User: A leucine on a target helix, touched by both antibody chains, marks this site on a UPF0033 domain-containing protein from Euryarchaeota. My binder is an Fv, numbered sequentially along each chain.

Target: MYADKTVNCVGSCQSPMLLIQGEMAVLERGQVMQVTADRHDLVEAVRSWADENGHTIEEEHVASGVTTLIVRKGAAPAAKAT

Starting design: VH: QVQLQESGPGLVKPSETLSLTCTVSGFIVSDHFWHWVRQAPGKGLEWLGVITDSRETIYNTPFTSRLTISVDTSKNQFSLKLSSVTAADTAVYYCAKLGTEDSAHWGQGTLVTVSS VL: EIVLTQSPDFQSVTPKEKVTITCRASQSVINFLHWYQQKPDQSPKLLIKHASTLASGIPSRFSGSGSGTDFTLTINSLEAEDAATYYCQQDFSVPHTFGQGTKLEIK

Computed backbone of the complex, before any changes:
Amino acid sequence: MYADKTVNCVGSCQSPMLLIQGEMAVLERGQVMQVTADRHDLVEAVRSWADENGHTIEEEHVASGVTTLIVRKGAAPAAKAT
Amino acid sequence: QVQLQESGPGLVKPSETLSLTCTVSGFIVSDHFWHWVRQAPGKGLEWLGVITDSRETIYNTPFTSRLTISVDTSKNQFSLKLSSVTAADTAVYYCAKLGTEDSAHWGQGTLVTVSS
Amino acid sequence: EIVLTQSPDFQSVTPKEKVTITCRASQSVINFLHWYQQKPDQSPKLLIKHASTLASGIPSRFSGSGSGTDFTLTINSLEAEDAATYYCQQDFSVPHTFGQGTKLEIK
């Protein structure tokens, strides 16, 4: 499974949504991030976050209680007033 | 025992750079995520940004052009620089270790006044 | 940006009464919603993490509930030392945001 960045949140993971968003921020559009998680609430959060930010979950599989998500960075959001 | 302590000038002139340092004890600064949060007098809390254990930074949108957060591993410190300040930047500034896997840790806060 | 709206802004309360504070998120934060207490001239103190988990060292009269967009902090049998401003905070999405605060006063 190819990924430009990997985020492992199995077991101990500091501020997982912050880590995921930080790693995605350094990727270019069309690159992919692999996320592994062993918590249902985190998997749901990654799905919701990806949808809200225009990213695509291209693959999802579960093995031994660990969910692996392949998240493709979508088009950069329109420049928001910042 | 964990302690975070902000230090730096309490008065900064408009258009200059606000610079603060957080001294950390009880944790190795390079192993954790570190946040800056501020609170204008009489107002609510505002998240400024974070530096990760891989030295990546994420800043709140209004501050992306003015804010720099950095780490000094030799002194076990992390720092904030906010350039081109105005009176709107007058606030109590907190350094914090936020991460709800364990307890949150906050410094005592330091008031920075931006005034001529 | 996820806006957190607390209700009420102020509440004047008699000791021993039950207090309820609500927080509404502009979009779902799942359970990535936390509650802080801040007393005058002090830094914030974590009370509740992930909507409903009591932080270490926090009295059991504090509890939290909710998920998604609607969250509640409850103080059962208010104590005098609970006079403070209370904030909800989300770390689901950057920028992290806080509610506007709810100030509790003792009658």

Expert: Every complex discussed here is a computed model, and every binding outcome is predicted from those models rather than measured.

User: That leucine is Leu18, and heavy-chain Val50 rests against it. Can I order V50M without worrying about losing binding?

Expert: No, binding likely drops sharply. The candidate has no reliable modelled pose, so its contacts are unknown. Methionine may be too long for the space beside target Leu18.

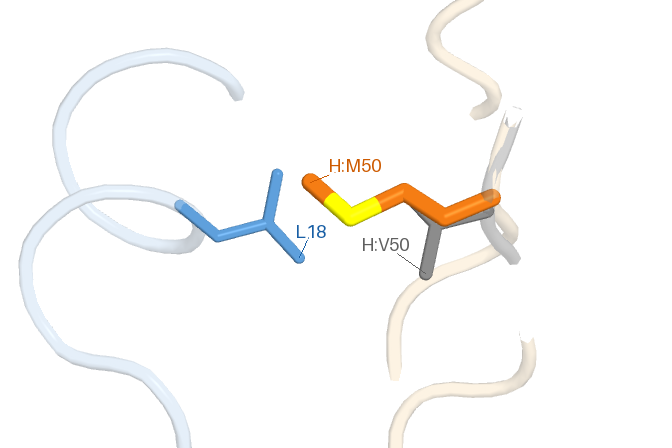
Heavy-chain V50M overlaid on the working design's pose, with the old side chain gray, the new one orange and target Leu18 blue. Each close-up shows one of several predicted models, with close polar atoms joined by dashes; the text goes by what most predictions agree on, which may be fewer bonds.

User: Light-chain Val94 makes a backbone hydrogen bond to target Gln21. Is V94Y likely to be harmful?

Expert: Yes, likely very harmful. No dependable binding arrangement emerges. A backbone bond needs the loop close to the target, and a bulky ring may prevent that approach.

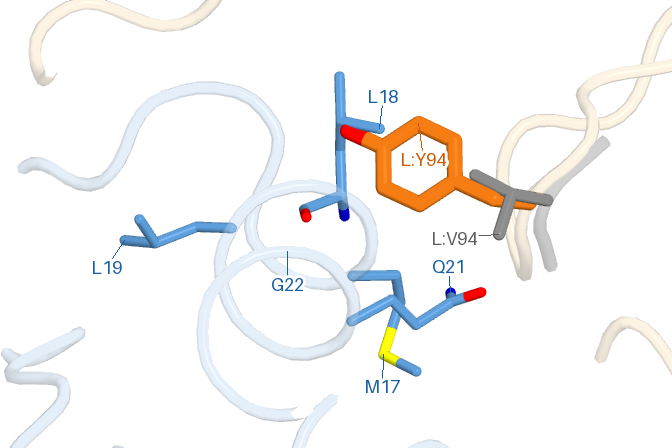
Light-chain V94Y overlaid on the working design's pose, near target Leu18, Gln21 and Gly22.

User: Light-chain Phe32 lies against target Met17 and Ala45. Does F32Y raise, lower or preserve binding?

Expert: It lowers predicted binding. Tyrosine touches the same residues, so the contacts don't explain the loss. Its hydroxyl may be costly to bury on this nonpolar patch.

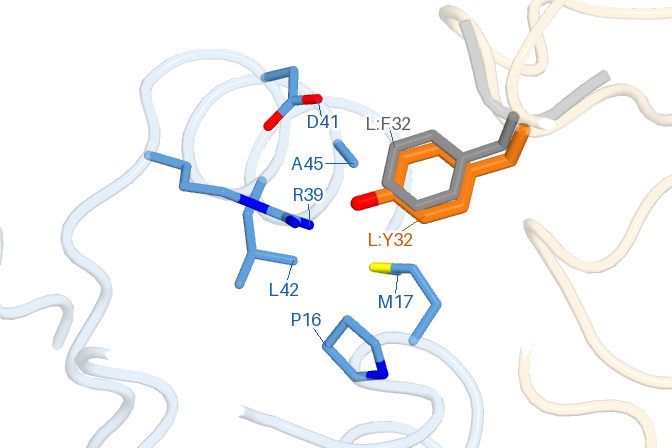
Light-chain F32Y with target Met17, Asp41, Leu42 and Ala45.

User: Heavy-chain Phe33 covers target Ser15, Leu18 and Leu19. Would F33R make the binder better?

Expert: Probably not; it looks far worse. The antibody cannot be placed with confidence. Arginine presumably brings a charge to two leucines that offer it no partner.

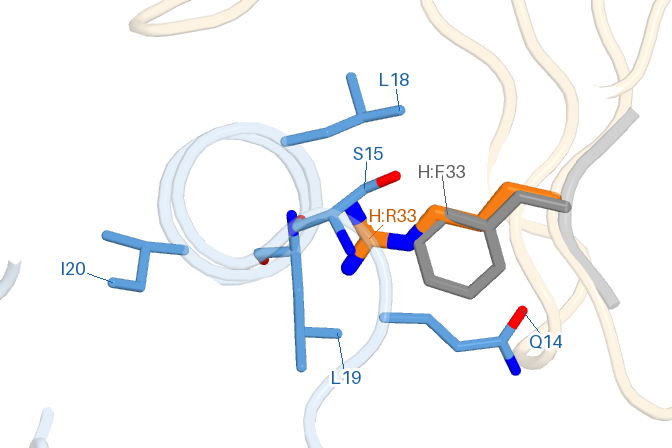
Heavy-chain F33R overlaid on the working design's pose, near target Ser15, Leu18 and Leu19.

User: Back to light-chain Phe32, on target Met17 and Ala45. If F32L were built, would it beat the working design?

Expert: Probably not; it would fall far short. Its pose is uncertain. Leucine is hydrophobic too, which suggests that the ring's size and flat shape matter here.

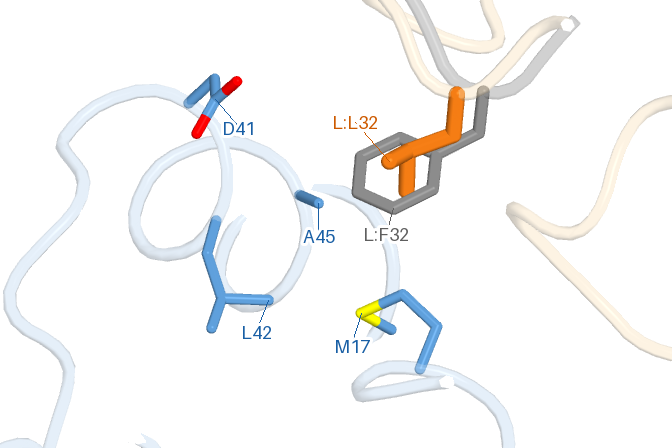
Light-chain F32L with target Met17, Leu42 and Ala45.

User: Heavy-chain Asp31 has a backbone hydrogen bond to target Gln14. Can I safely order D31S?

Expert: Yes, predicted binding should hold steady. Serine only grazes Gln14, so neither that bond nor the acidic side chain seems essential. The working design keeps aspartate.

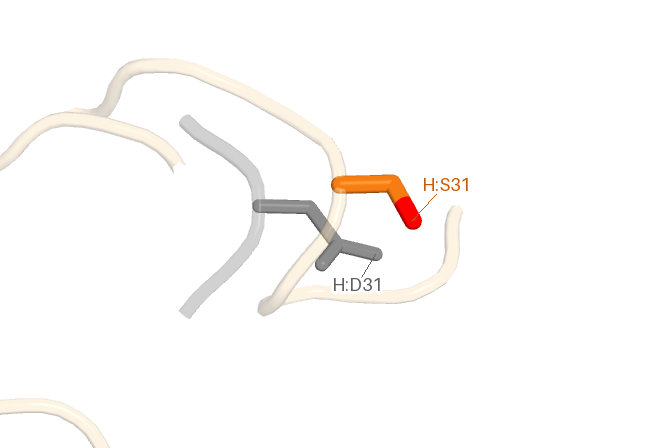
Heavy-chain D31S, with no target residue close enough to draw.

User: Heavy-chain Glu56, in CDR-H2, sits near target Glu23. Is E56M likely to hurt?

Expert: No, it is likely beneficial, and it enters the working design. Methionine settles against target Gly22, where the lack of a side chain exposes the helix surface. The gain plausibly comes from ending the repulsion between two negative charges.

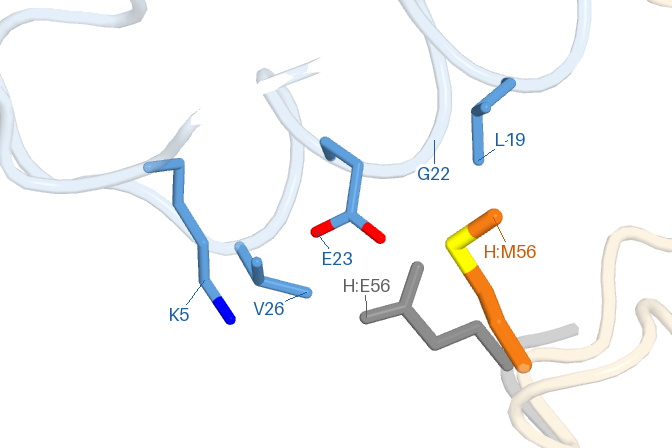
Heavy-chain E56M with target Gly22, Glu23 and Val26.

User: Heavy-chain Gly99, in CDR-H3, just brushes target Ser15. What does G99D do to binding?

Expert: It raises predicted binding, so it is carried forward alongside E56M. Aspartate leans against target Gln14, on a loop. A polar side chain may fill space that glycine leaves empty, and might also steady CDR-H3.

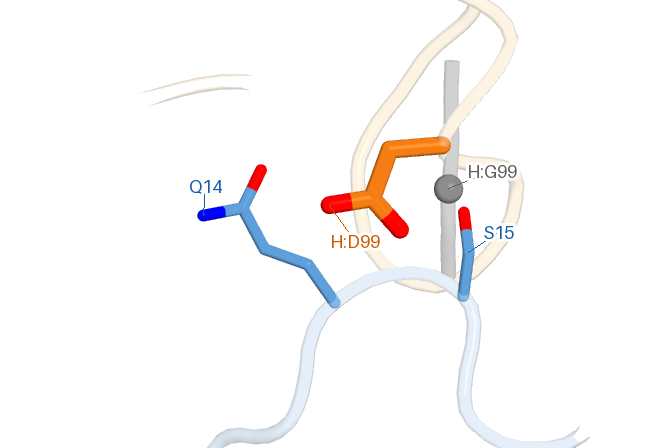
Heavy-chain G99D with target Gln14 and Ser15.

User: Heavy-chain Met56 now rests on target Gly22. Would M56D be an improvement?

Expert: Probably not; it looks worse. Aspartate puts negative charge back beside target Glu23, presumably restoring the repulsion. Heavy-chain Ile58 also loses contact with target Leu18, and light-chain Ser93 loses its hydrogen bond to target Gln21.

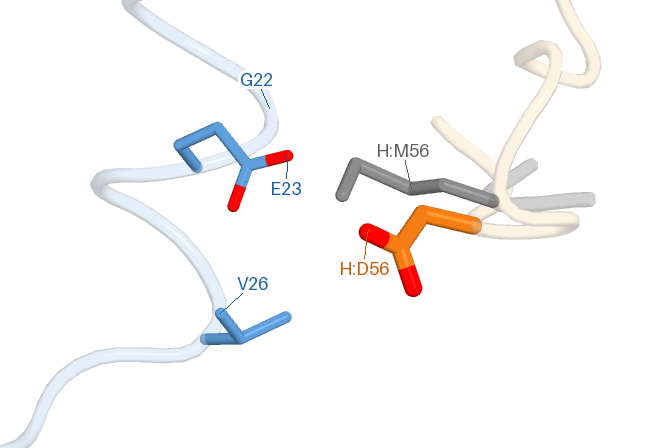
Heavy-chain M56D with target Gly22, Glu23 and Val26.

User: Light-chain Phe32 currently contacts target Met17, Leu42 and Ala45. Would an F32I candidate outdo the working design?

Expert: Probably not; it would trail far behind. Isoleucine scarcely reaches Met17 and Ala45, and light-chain Asn31 loses its hydrogen bond and packing with target Asp41. New contacts from heavy-chain Ile58 to target Gly22 and light-chain Ile30 to target Ser48 don't compensate. A shorter, branched side chain apparently cannot span this patch between helices.

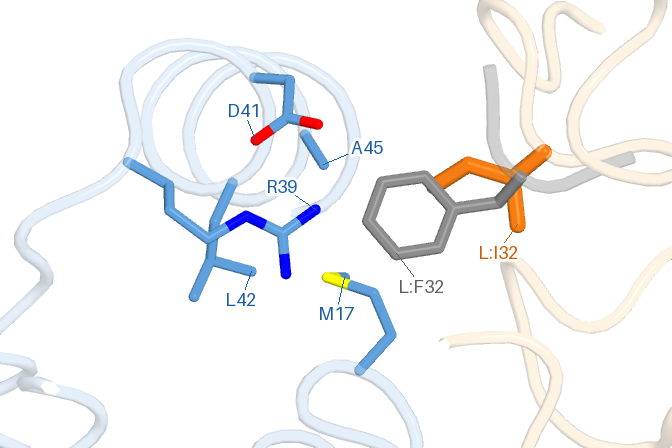
Light-chain F32I with target Met17, Asp41, Leu42 and Ala45.

User: Heavy-chain His32 hydrogen-bonds to target Gln14. Can I order H32Y without sacrificing binding?

Expert: Yes, binding is expected to hold. Tyrosine lies against Gln14, and that packing may offset the lost bond. With no clear gain, histidine stays.

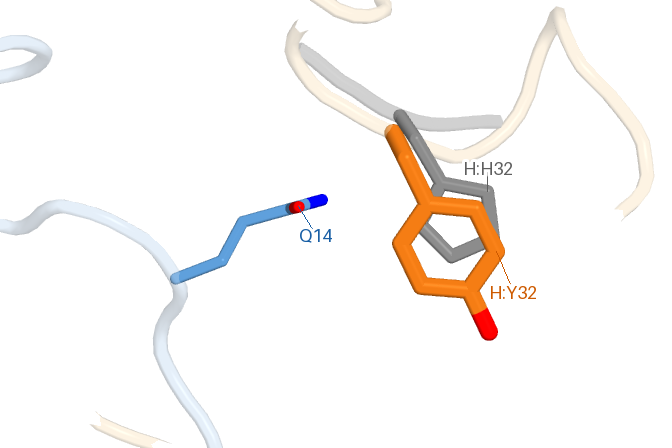
Heavy-chain H32Y with target Gln14.

User: Consider heavy-chain Met56 again, against target Gly22. Is M56H likely to do harm?

Expert: No, it is likely neutral. Histidine makes only glancing contact with target Val26, and the bond from light-chain Ser93 to target Gln21 disappears. This suggests that avoiding negative charge here matters more than touching Gly22. Methionine remains.

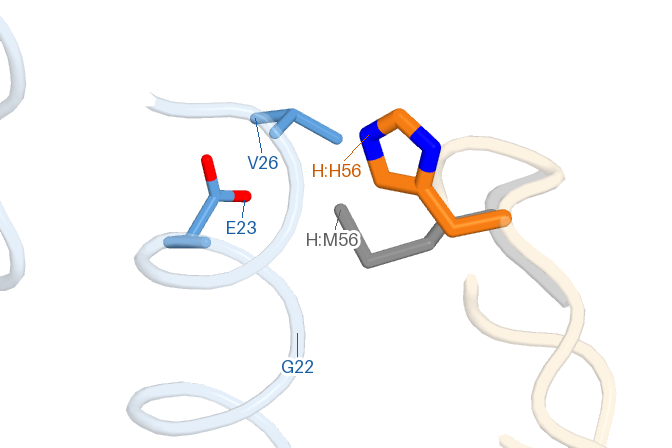
Heavy-chain M56H with target Gly22, Glu23 and Val26.

User: In the working design, light-chain His96 hardly reaches target Leu18. Does H96Y strengthen, weaken or preserve binding?

Expert: It strengthens predicted binding, and the replacement is kept. Tyrosine presses against Leu18, and light-chain Val94 gains contact with it too. The larger ring probably helps CDR-L3 shield that leucine from water.

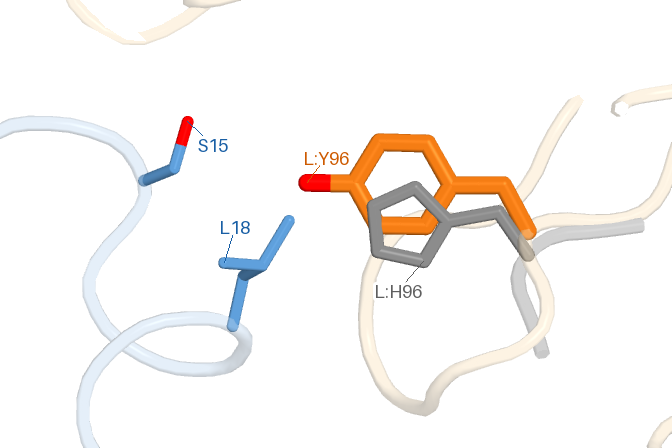
Light-chain H96Y with target Ser15 and Leu18.

User: Heavy-chain Phe33 now touches target Gln14, Ser15 and Leu18. Would F33I improve the binder?

Expert: Probably not; it looks unchanged. Isoleucine meets target Leu18 and Leu19, while heavy-chain Asp31 loses its backbone bond to Gln14. Taken with the arginine result, this position seems to need nonpolar bulk, with or without a ring. Phenylalanine stays.

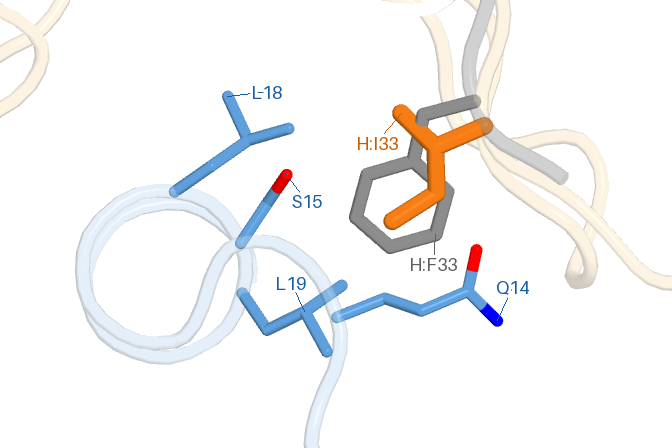
Heavy-chain F33I with target Gln14, Ser15, Leu18 and Leu19.

User: Light-chain Ile30 sits against target Glu44 and Ala45. Once built, would I30R beat the working design?

Expert: Probably not; it would fall short. Arginine keeps both contacts and adds target Ser48, but forms no salt bridge with Glu44. Light-chain Asn31 loses its bond and packing with target Asp41, and heavy-chain Glu101 comes away from target Pro16. The long side chain may disturb the surrounding fit.

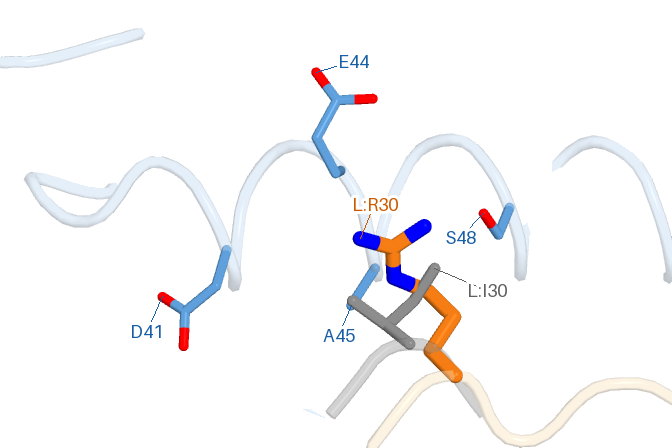
Light-chain I30R with target Asp41, Glu44, Ala45 and Ser48.

User: Light-chain Ala55 has no consistent contact with the target. Can I order A55E without losing binding?

Expert: Yes, predicted binding should stay level. Glutamate doesn't engage the target either, probably because it lies outside the interface. The working design keeps alanine.

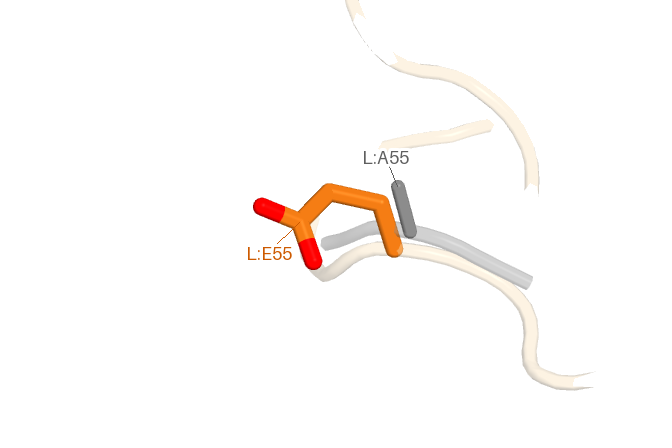
Light-chain A55E, with no target residue near enough to show.

User: Which candidate ranks highest overall?

Expert: The one carrying heavy-chain E56M/G99D and light-chain H96Y. It is predicted to bind far better than the start, with a confidently modelled interface.

Its sequence: VH: QVQLQESGPGLVKPSETLSLTCTVSGFIVSDHFWHWVRQAPGKGLEWLGVITDSRMTIYNTPFTSRLTISVDTSKNQFSLKLSSVTAADTAVYYCAKLDTEDSAHWGQGTLVTVSS VL: EIVLTQSPDFQSVTPKEKVTITCRASQSVINFLHWYQQKPDQSPKLLIKHASTLASGIPSRFSGSGSGTDFTLTINSLEAEDAATYYCQQDFSVPYTFGQGTKLEIK

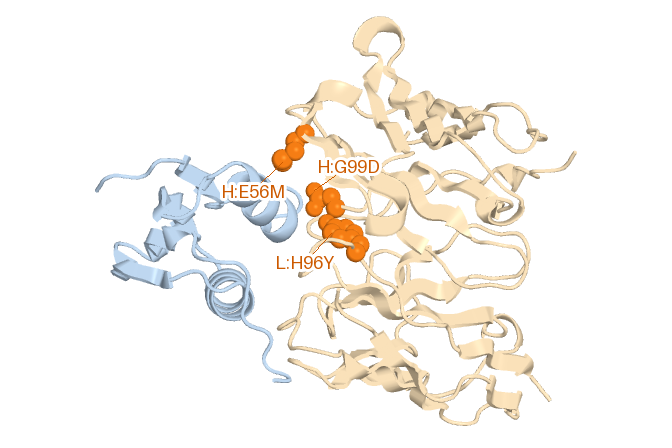
The whole final complex, with the target pale blue, the binder pale orange and side chains that differ from the start as orange spheres.

User: What does this target want from a binder?

Expert: The predictions favor a close, largely nonpolar enclosure of target Leu18: compact valines at heavy-chain 50 and light-chain 94, phenylalanine or isoleucine at heavy-chain 33, and tyrosine at light-chain 96. Target Met17, Leu42 and Ala45 are best matched by light-chain Phe32, with Ile30 beside it.

Around that core, they favor heavy-chain Asp99 against target Gln14 and a nonacidic residue at heavy-chain 56. The best model also retains hydrogen bonds from CDR-L3 to target Gln21 and from light-chain Asn31 to target Asp41, plus a salt bridge from heavy-chain Glu101 to target Arg39.

They argue against negative charge near target Glu23, bulkier replacements for the two valines, arginine at heavy-chain 33 or light-chain 30, and either removing the ring of light-chain Phe32 or adding a hydroxyl to it.